User: The target is a DUF3303 domain-containing protein.

Target sequence: MGKYLVLWEVDWTKIPIDRKERGIGWNGLVALVKKDIQEGITKDWGAFAGETNGYSIMEASEVELGKALQKYVPFTKFDIKAIATVDQVQEVIDDLKK

Starting minibinder: MSEEEAERVRRAKRLLYELLTRLAEENGGDLNAAVYFEEAKKISDFAEARGLTPEDVDEVIDEFIEDR

Expert: Every structure and outcome here is a computed prediction, with no binding measurements behind it.

User: The first mutant changes the binder from K to R at position 41, P to M at 54, I to V at 65 and E to Q at 66. How does it fare?

Expert: It ranks higher than the start and becomes the running best. On the binder's third helix, M54 reaches the target's I24, which proline did not steadily touch, and Q66 trades a backbone hydrogen bond to target K35 for a hydrogen bond to Q38. V65 loses target G28 but still rests against A31, L32 and K35, adding a backbone hydrogen bond to K35. R41, on the second helix, lies against target E21 as lysine did. The added nonpolar contact at I24 may help, but no mutation is tested alone.

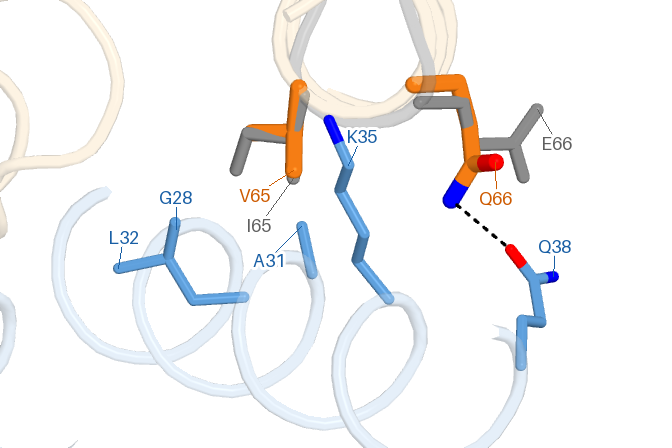
I to V at 65 and E to Q at 66 near target A31, L32, K35 and Q38, with old side chains gray, new ones orange and target residues blue. Each close-up shows one of several predicted models, with close polar atoms joined by dashes; the text counts only contacts that most of the models share.

User: What about A to E at position 40?

Expert: The mutant ranks far lower than the running best. The binder's A40 sits against target E21 and I24, whereas with glutamate there is no reliable prediction of the complex. A longer, negative side chain probably crowds this spot and repels E21.

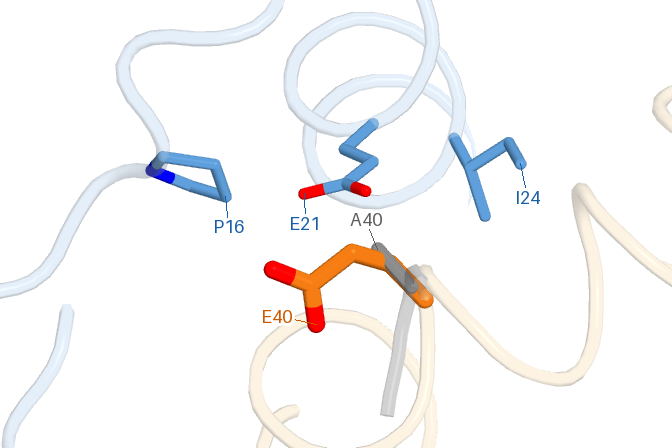
A to E at 40, with target P16, E21 and I24.

User: And I to Y at position 43?

Expert: This also ranks far lower. I43, on the binder's second helix, makes a nonpolar contact with target I24. The tyrosine mutant cannot be placed on the target with confidence, so a poor fit for the bulky ring is only an inference.

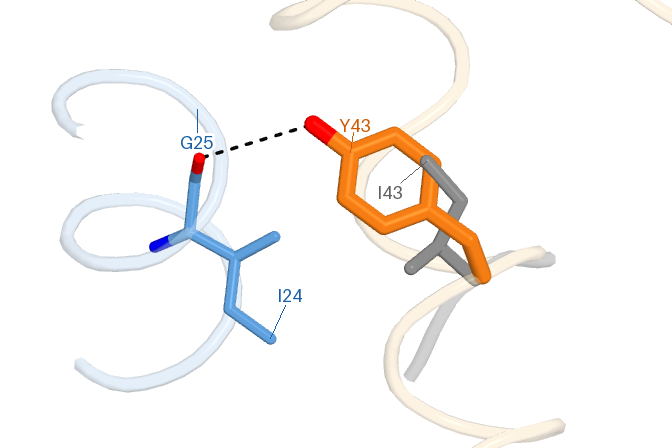
I to Y at 43, with target I24 and G25.

User: What does V to Y at position 57 do?

Expert: It drops the design far below the running best. V57, on the binder's third helix, only grazes target I24. Tyrosine lies against I24 and N27 and hydrogen bonds to the I24 backbone. These added contacts do not explain the fall, though accommodating the ring may disturb how the helices sit.

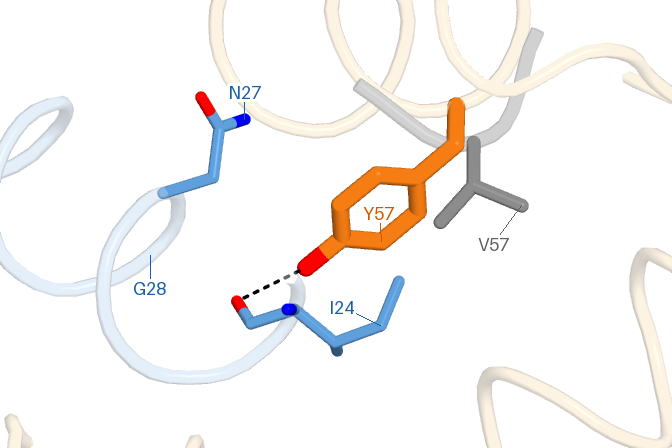
V to Y at 57, with target I24, N27 and G28.

User: Next is E to L at position 38.

Expert: The ranking is about the same, so the mutation is not kept. In the running best, the binder's E38 has no consistent partner on the target. Leucine meets target F75, and binder F37 picks up I15. Leucine is a reasonable match for an aromatic ring, but the added contact brings no evident benefit.

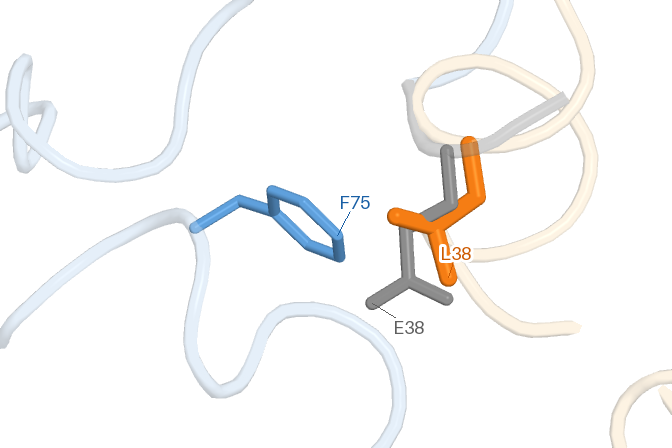
E to L at 38, with target F75.

User: How about F to Y at position 37 with R to S at 41?

Expert: Together they rank lower. The binder's F37 nestles among target P16, G25, W26, L29 and F75. Tyrosine keeps these neighbors and adds a hydrogen bond to the W26 backbone, while S41 still touches target E21. Burying a hydroxyl in a nonpolar pocket could be costly, as could removing a positive charge beside E21, and this mutant cannot separate the two.

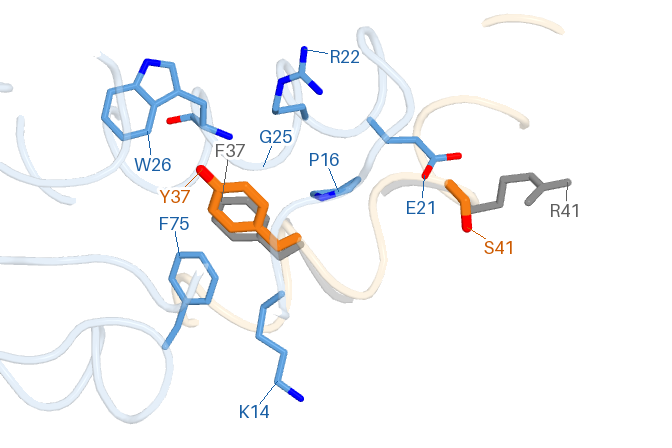
F to Y at 37 and R to S at 41, with target P16, E21, G25, W26 and F75.

User: What happens with Y to F at position 36?

Expert: The design ranks higher, and F36 joins the running best. The binder's Y36 lies over target G25 and G28, where the lack of side chains leaves room for a ring. Phenylalanine stays on G28. Nearby, binder L31 regains target L32 and F37 reaches I15, while A33 loses L29. The hydroxyl makes no hydrogen bond to the target, so removing it may let this nonpolar region settle better.

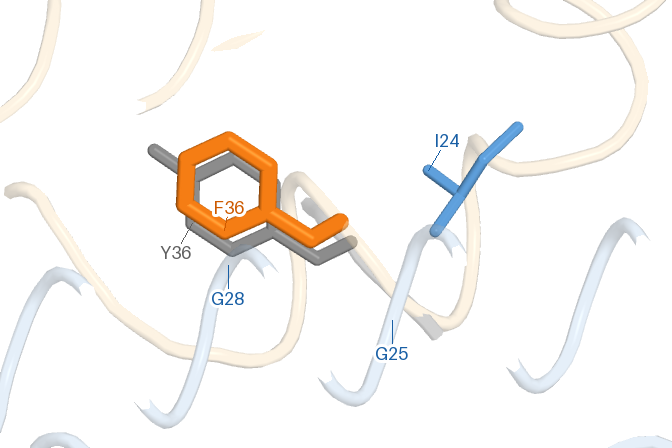
Y to F at 36, with target I24, G25 and G28.

User: And E to D at position 48?

Expert: This ranks higher and is carried forward. The binder's E48 pairs with target K20 in the starting design, but has no lasting contact in the running best. Aspartate restores that salt bridge. The charge is unchanged, so the shorter, less flexible side chain probably presents it better to the lysine.

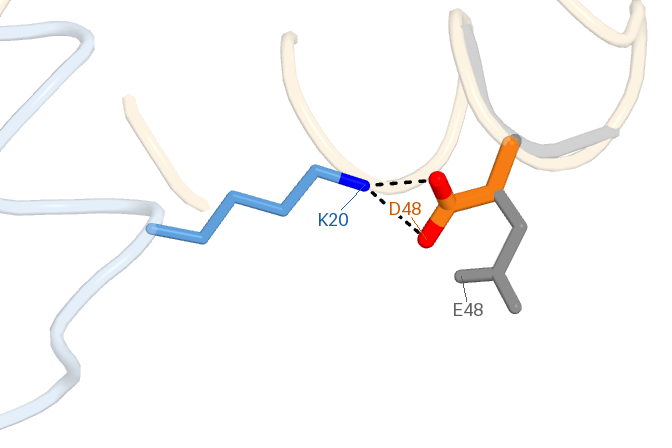
E to D at 48, with target K20.

User: Where does D to S at position 58 land?

Expert: It ranks about level, and D58 stays. On the binder's third helix, D58 leans on target N27 and hydrogen bonds to it. Serine retains the hydrogen bond, and binder D62 forms another to N27, while R41 loses a salt bridge with target E21. The neutral amide of N27 seems able to accept either small polar partner.

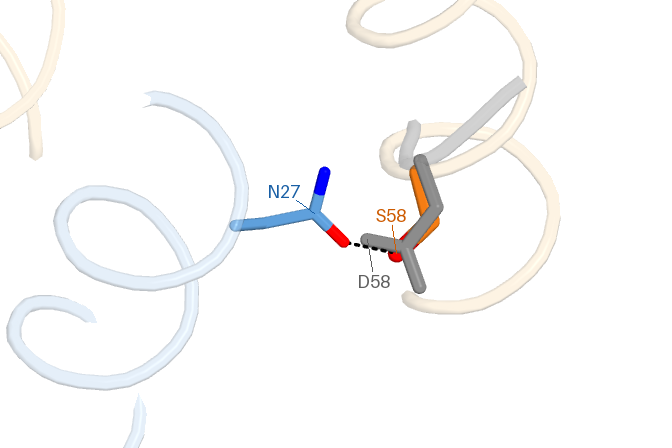
D to S at 58, with target N27.

User: What about E to D at position 38 plus D to Y at 62?

Expert: The pair ranks higher and gives the new running best. Binder residue 38 just brushes target F75 both before and after. On the third helix, D62 gives up a salt bridge with target K34 for a glancing tyrosine contact, and binder R41 loses its salt bridge with E21. The contacts do not account for the gain, and neither mutation can be credited alone.

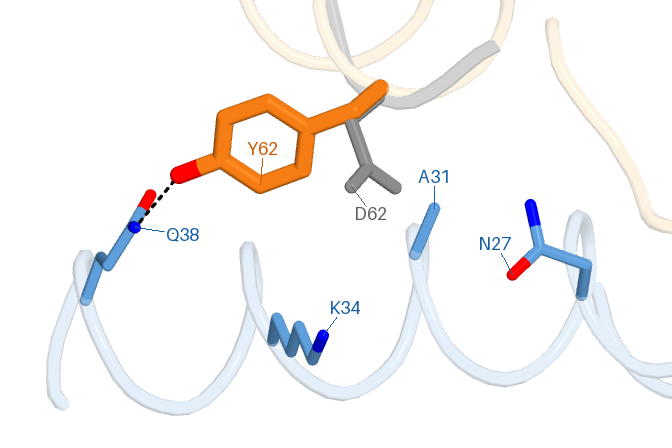
D to Y at 62, with target N27, A31, K34 and Q38.

User: The next mutant has L to M at position 31 and F to S at 36.

Expert: It ranks far lower. L31, in the binder loop before the second helix, rests on target L32, a contact methionine does not hold. S36 leaves target G25 and G28 and touches F75 instead. Binder V35 now meets G28 and F37 meets R22, while A33 and A34 lose F75 and A33 loses its backbone hydrogen bond to target K71. The helix appears to shift, perhaps because serine cannot fill the ring's space, though either mutation could contribute.

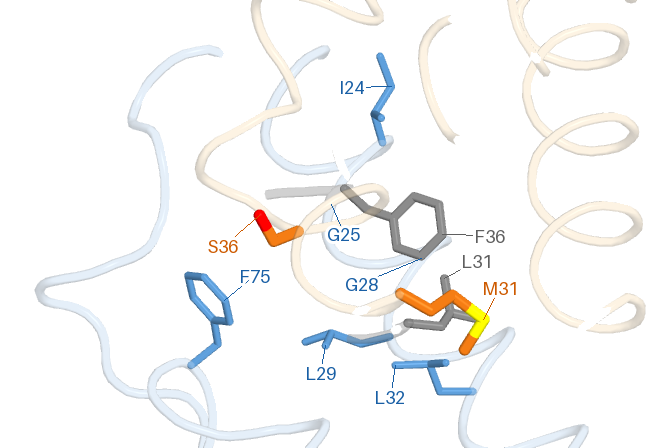
F to S at 36 and L to M at 31, with target G25, G28, L32 and F75.

User: Does R to N at position 68 matter?

Expert: The rank hardly moves, so R68 remains. This last residue of the binder makes a backbone hydrogen bond to target K35 in both versions. A bond through the main chain would explain why the side chain makes little difference.

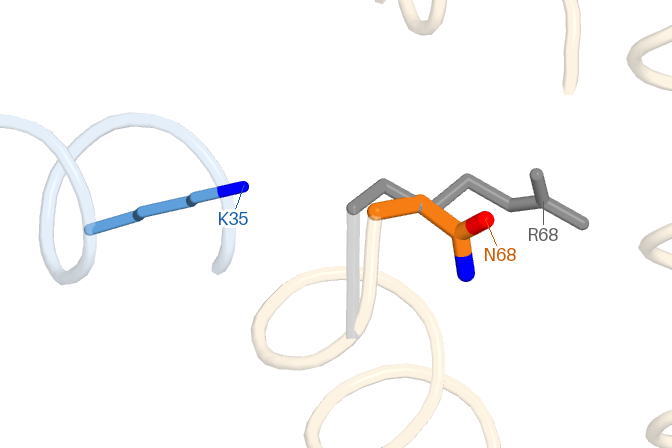
R to N at 68, with target K35.

User: And L to F at position 31?

Expert: That puts the mutant far lower. Where the binder's leucine sits against target L32, phenylalanine only skims L32 and K71, and binder F37 loses target I15. Both side chains are nonpolar, so shape is the likely issue: branched leucine seems to fit where a flat ring does not.

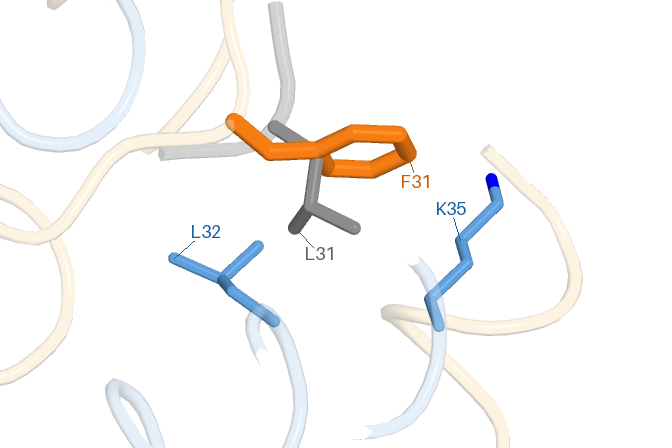
L to F at 31, with target L32 and K35.

User: How does A to S at position 34 compare?

Expert: It ranks much the same and is not adopted. Near the start of the binder's second helix, both alanine and serine touch target F75, and with serine, binder A33 also reaches target L29. Serine is probably small enough to preserve the fit.

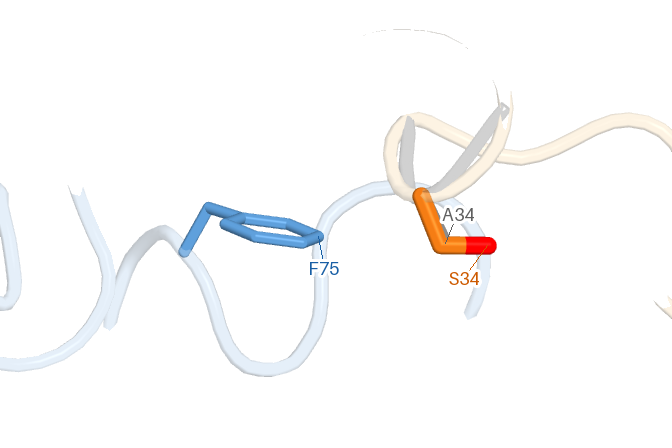
A to S at 34, with target F75.

User: Now F to M at position 36, A to I at 40, R to Y at 41 and Y to A at 62?

Expert: This combination ranks far lower. The binder's M36 touches target G28 and L32 but leaves G25. I40 keeps target E21 and I24, while Y41 makes only marginal contact with E21, and A62 grazes A31 in place of K34. Binder L31, F37 and I43 lose target L32, I15 and I24 respectively, although A33 gains Y72 and V57 gains I24. Extra bulk at 40 or the missing ring at 36 might unseat the helix, but the cause is not isolated.

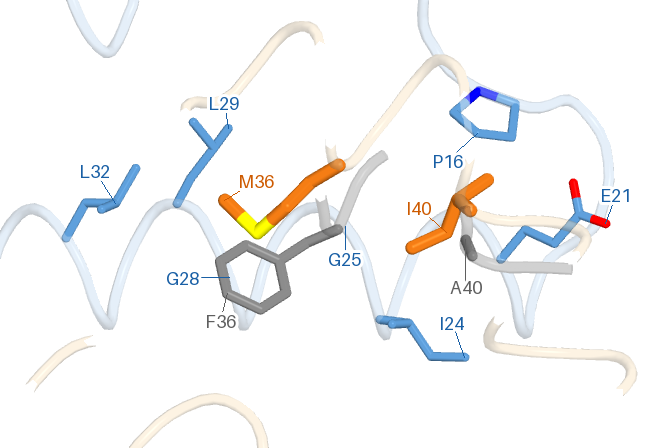
F to M at 36 and A to I at 40, with target E21, I24, G25, G28 and L32.

User: What about D to I at position 30?

Expert: The ranking is essentially unchanged, and D30 is retained. Neither side chain at this binder loop position has a steady contact with the target, which probably explains why swapping charged for nonpolar matters so little.

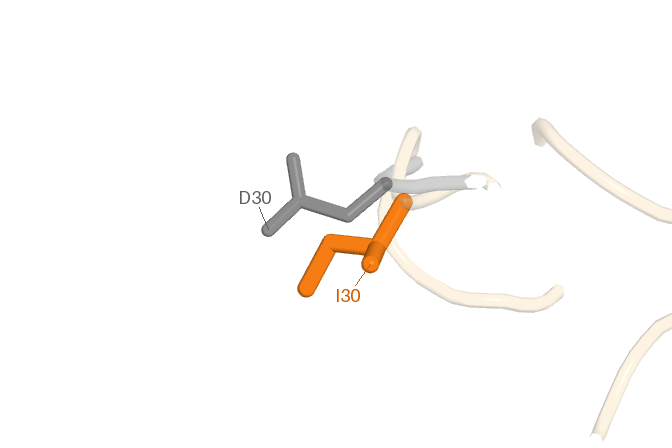
D to I at 30, with no target residue near enough to draw.

User: And L to W at position 31, F to L at 37, Y to W at 62 and R to Y at 68?

Expert: The mutant ranks far lower. The binder's W31 loses target L32 and scarcely reaches K71. L37 keeps target P16, G25, L29 and F75 but loses I15 and W26, suggesting an underfilled pocket. W62 settles against target A31 and K34, Y68 preserves the backbone hydrogen bond to K35, and binder S44 loses K20. A ring at 31 already fares poorly as phenylalanine, so W31 is a suspect, but the mutations cannot be separated here.

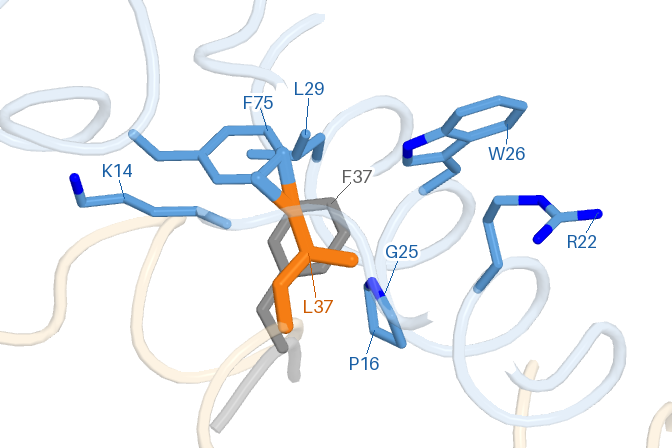
F to L at 37, with target P16, G25, W26, L29 and F75.

User: Which design is best overall?

Expert: It is the running best that combines F36, D38, R41, D48, M54, Y62, V65 and Q66. It ranks far higher than the start, and its interface is predicted with confidence.

Final sequence: MSEEEAERVRRAKRLLYELLTRLAEENGGDLNAAVFFDEARKISDFADARGLTMEDVDEVIYEFVQDR

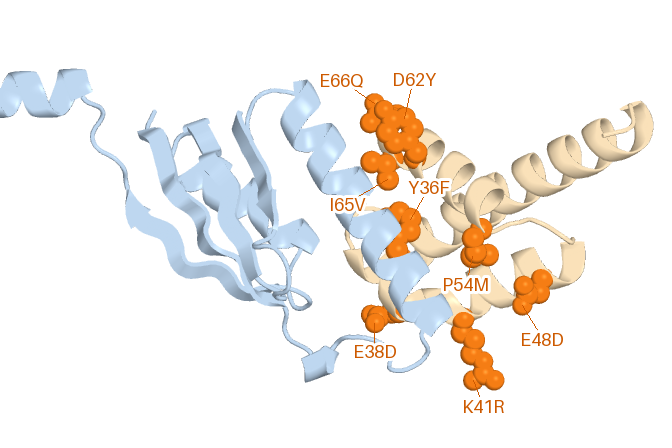
The whole final complex, with the target pale blue, the binder pale orange and side chains that differ from the start as orange spheres.

User: What does this target want from a binder?

Expert: The predictions favor a closely fitted nonpolar center. Binder F37 fills the pocket formed by target I15, P16, G25, W26, L29 and F75, and phenylalanine at 36 covers G25 and G28, ranking above tyrosine. Leucine at 31 suits target L32. Small residues at 33 and 34 lie against target F75, with A33 making a backbone hydrogen bond to K71. Binder A40, I43 and M54 surround target I24, and V65 rests on A31, L32 and K35.

Around that center, the predictions favor aspartate at 48 for target K20 and accept aspartate or serine at 58 for N27. Binder R41 beside target E21, Q66 bonded to Q38, and Y62 near K34 belong to the best design, though, like M54 and V65, they arrive only alongside other mutations. Binder positions 30, 34, 38 and 68 tolerate the substitutions tried.

The clearest things to avoid are glutamate at 40, tyrosine at 43 or 57, and phenylalanine at 31. Replacing F36 or F37 also looks risky, on evidence from combined mutations. Overall, the predictions favor side chains that fit the available space over larger ones that merely add contacts.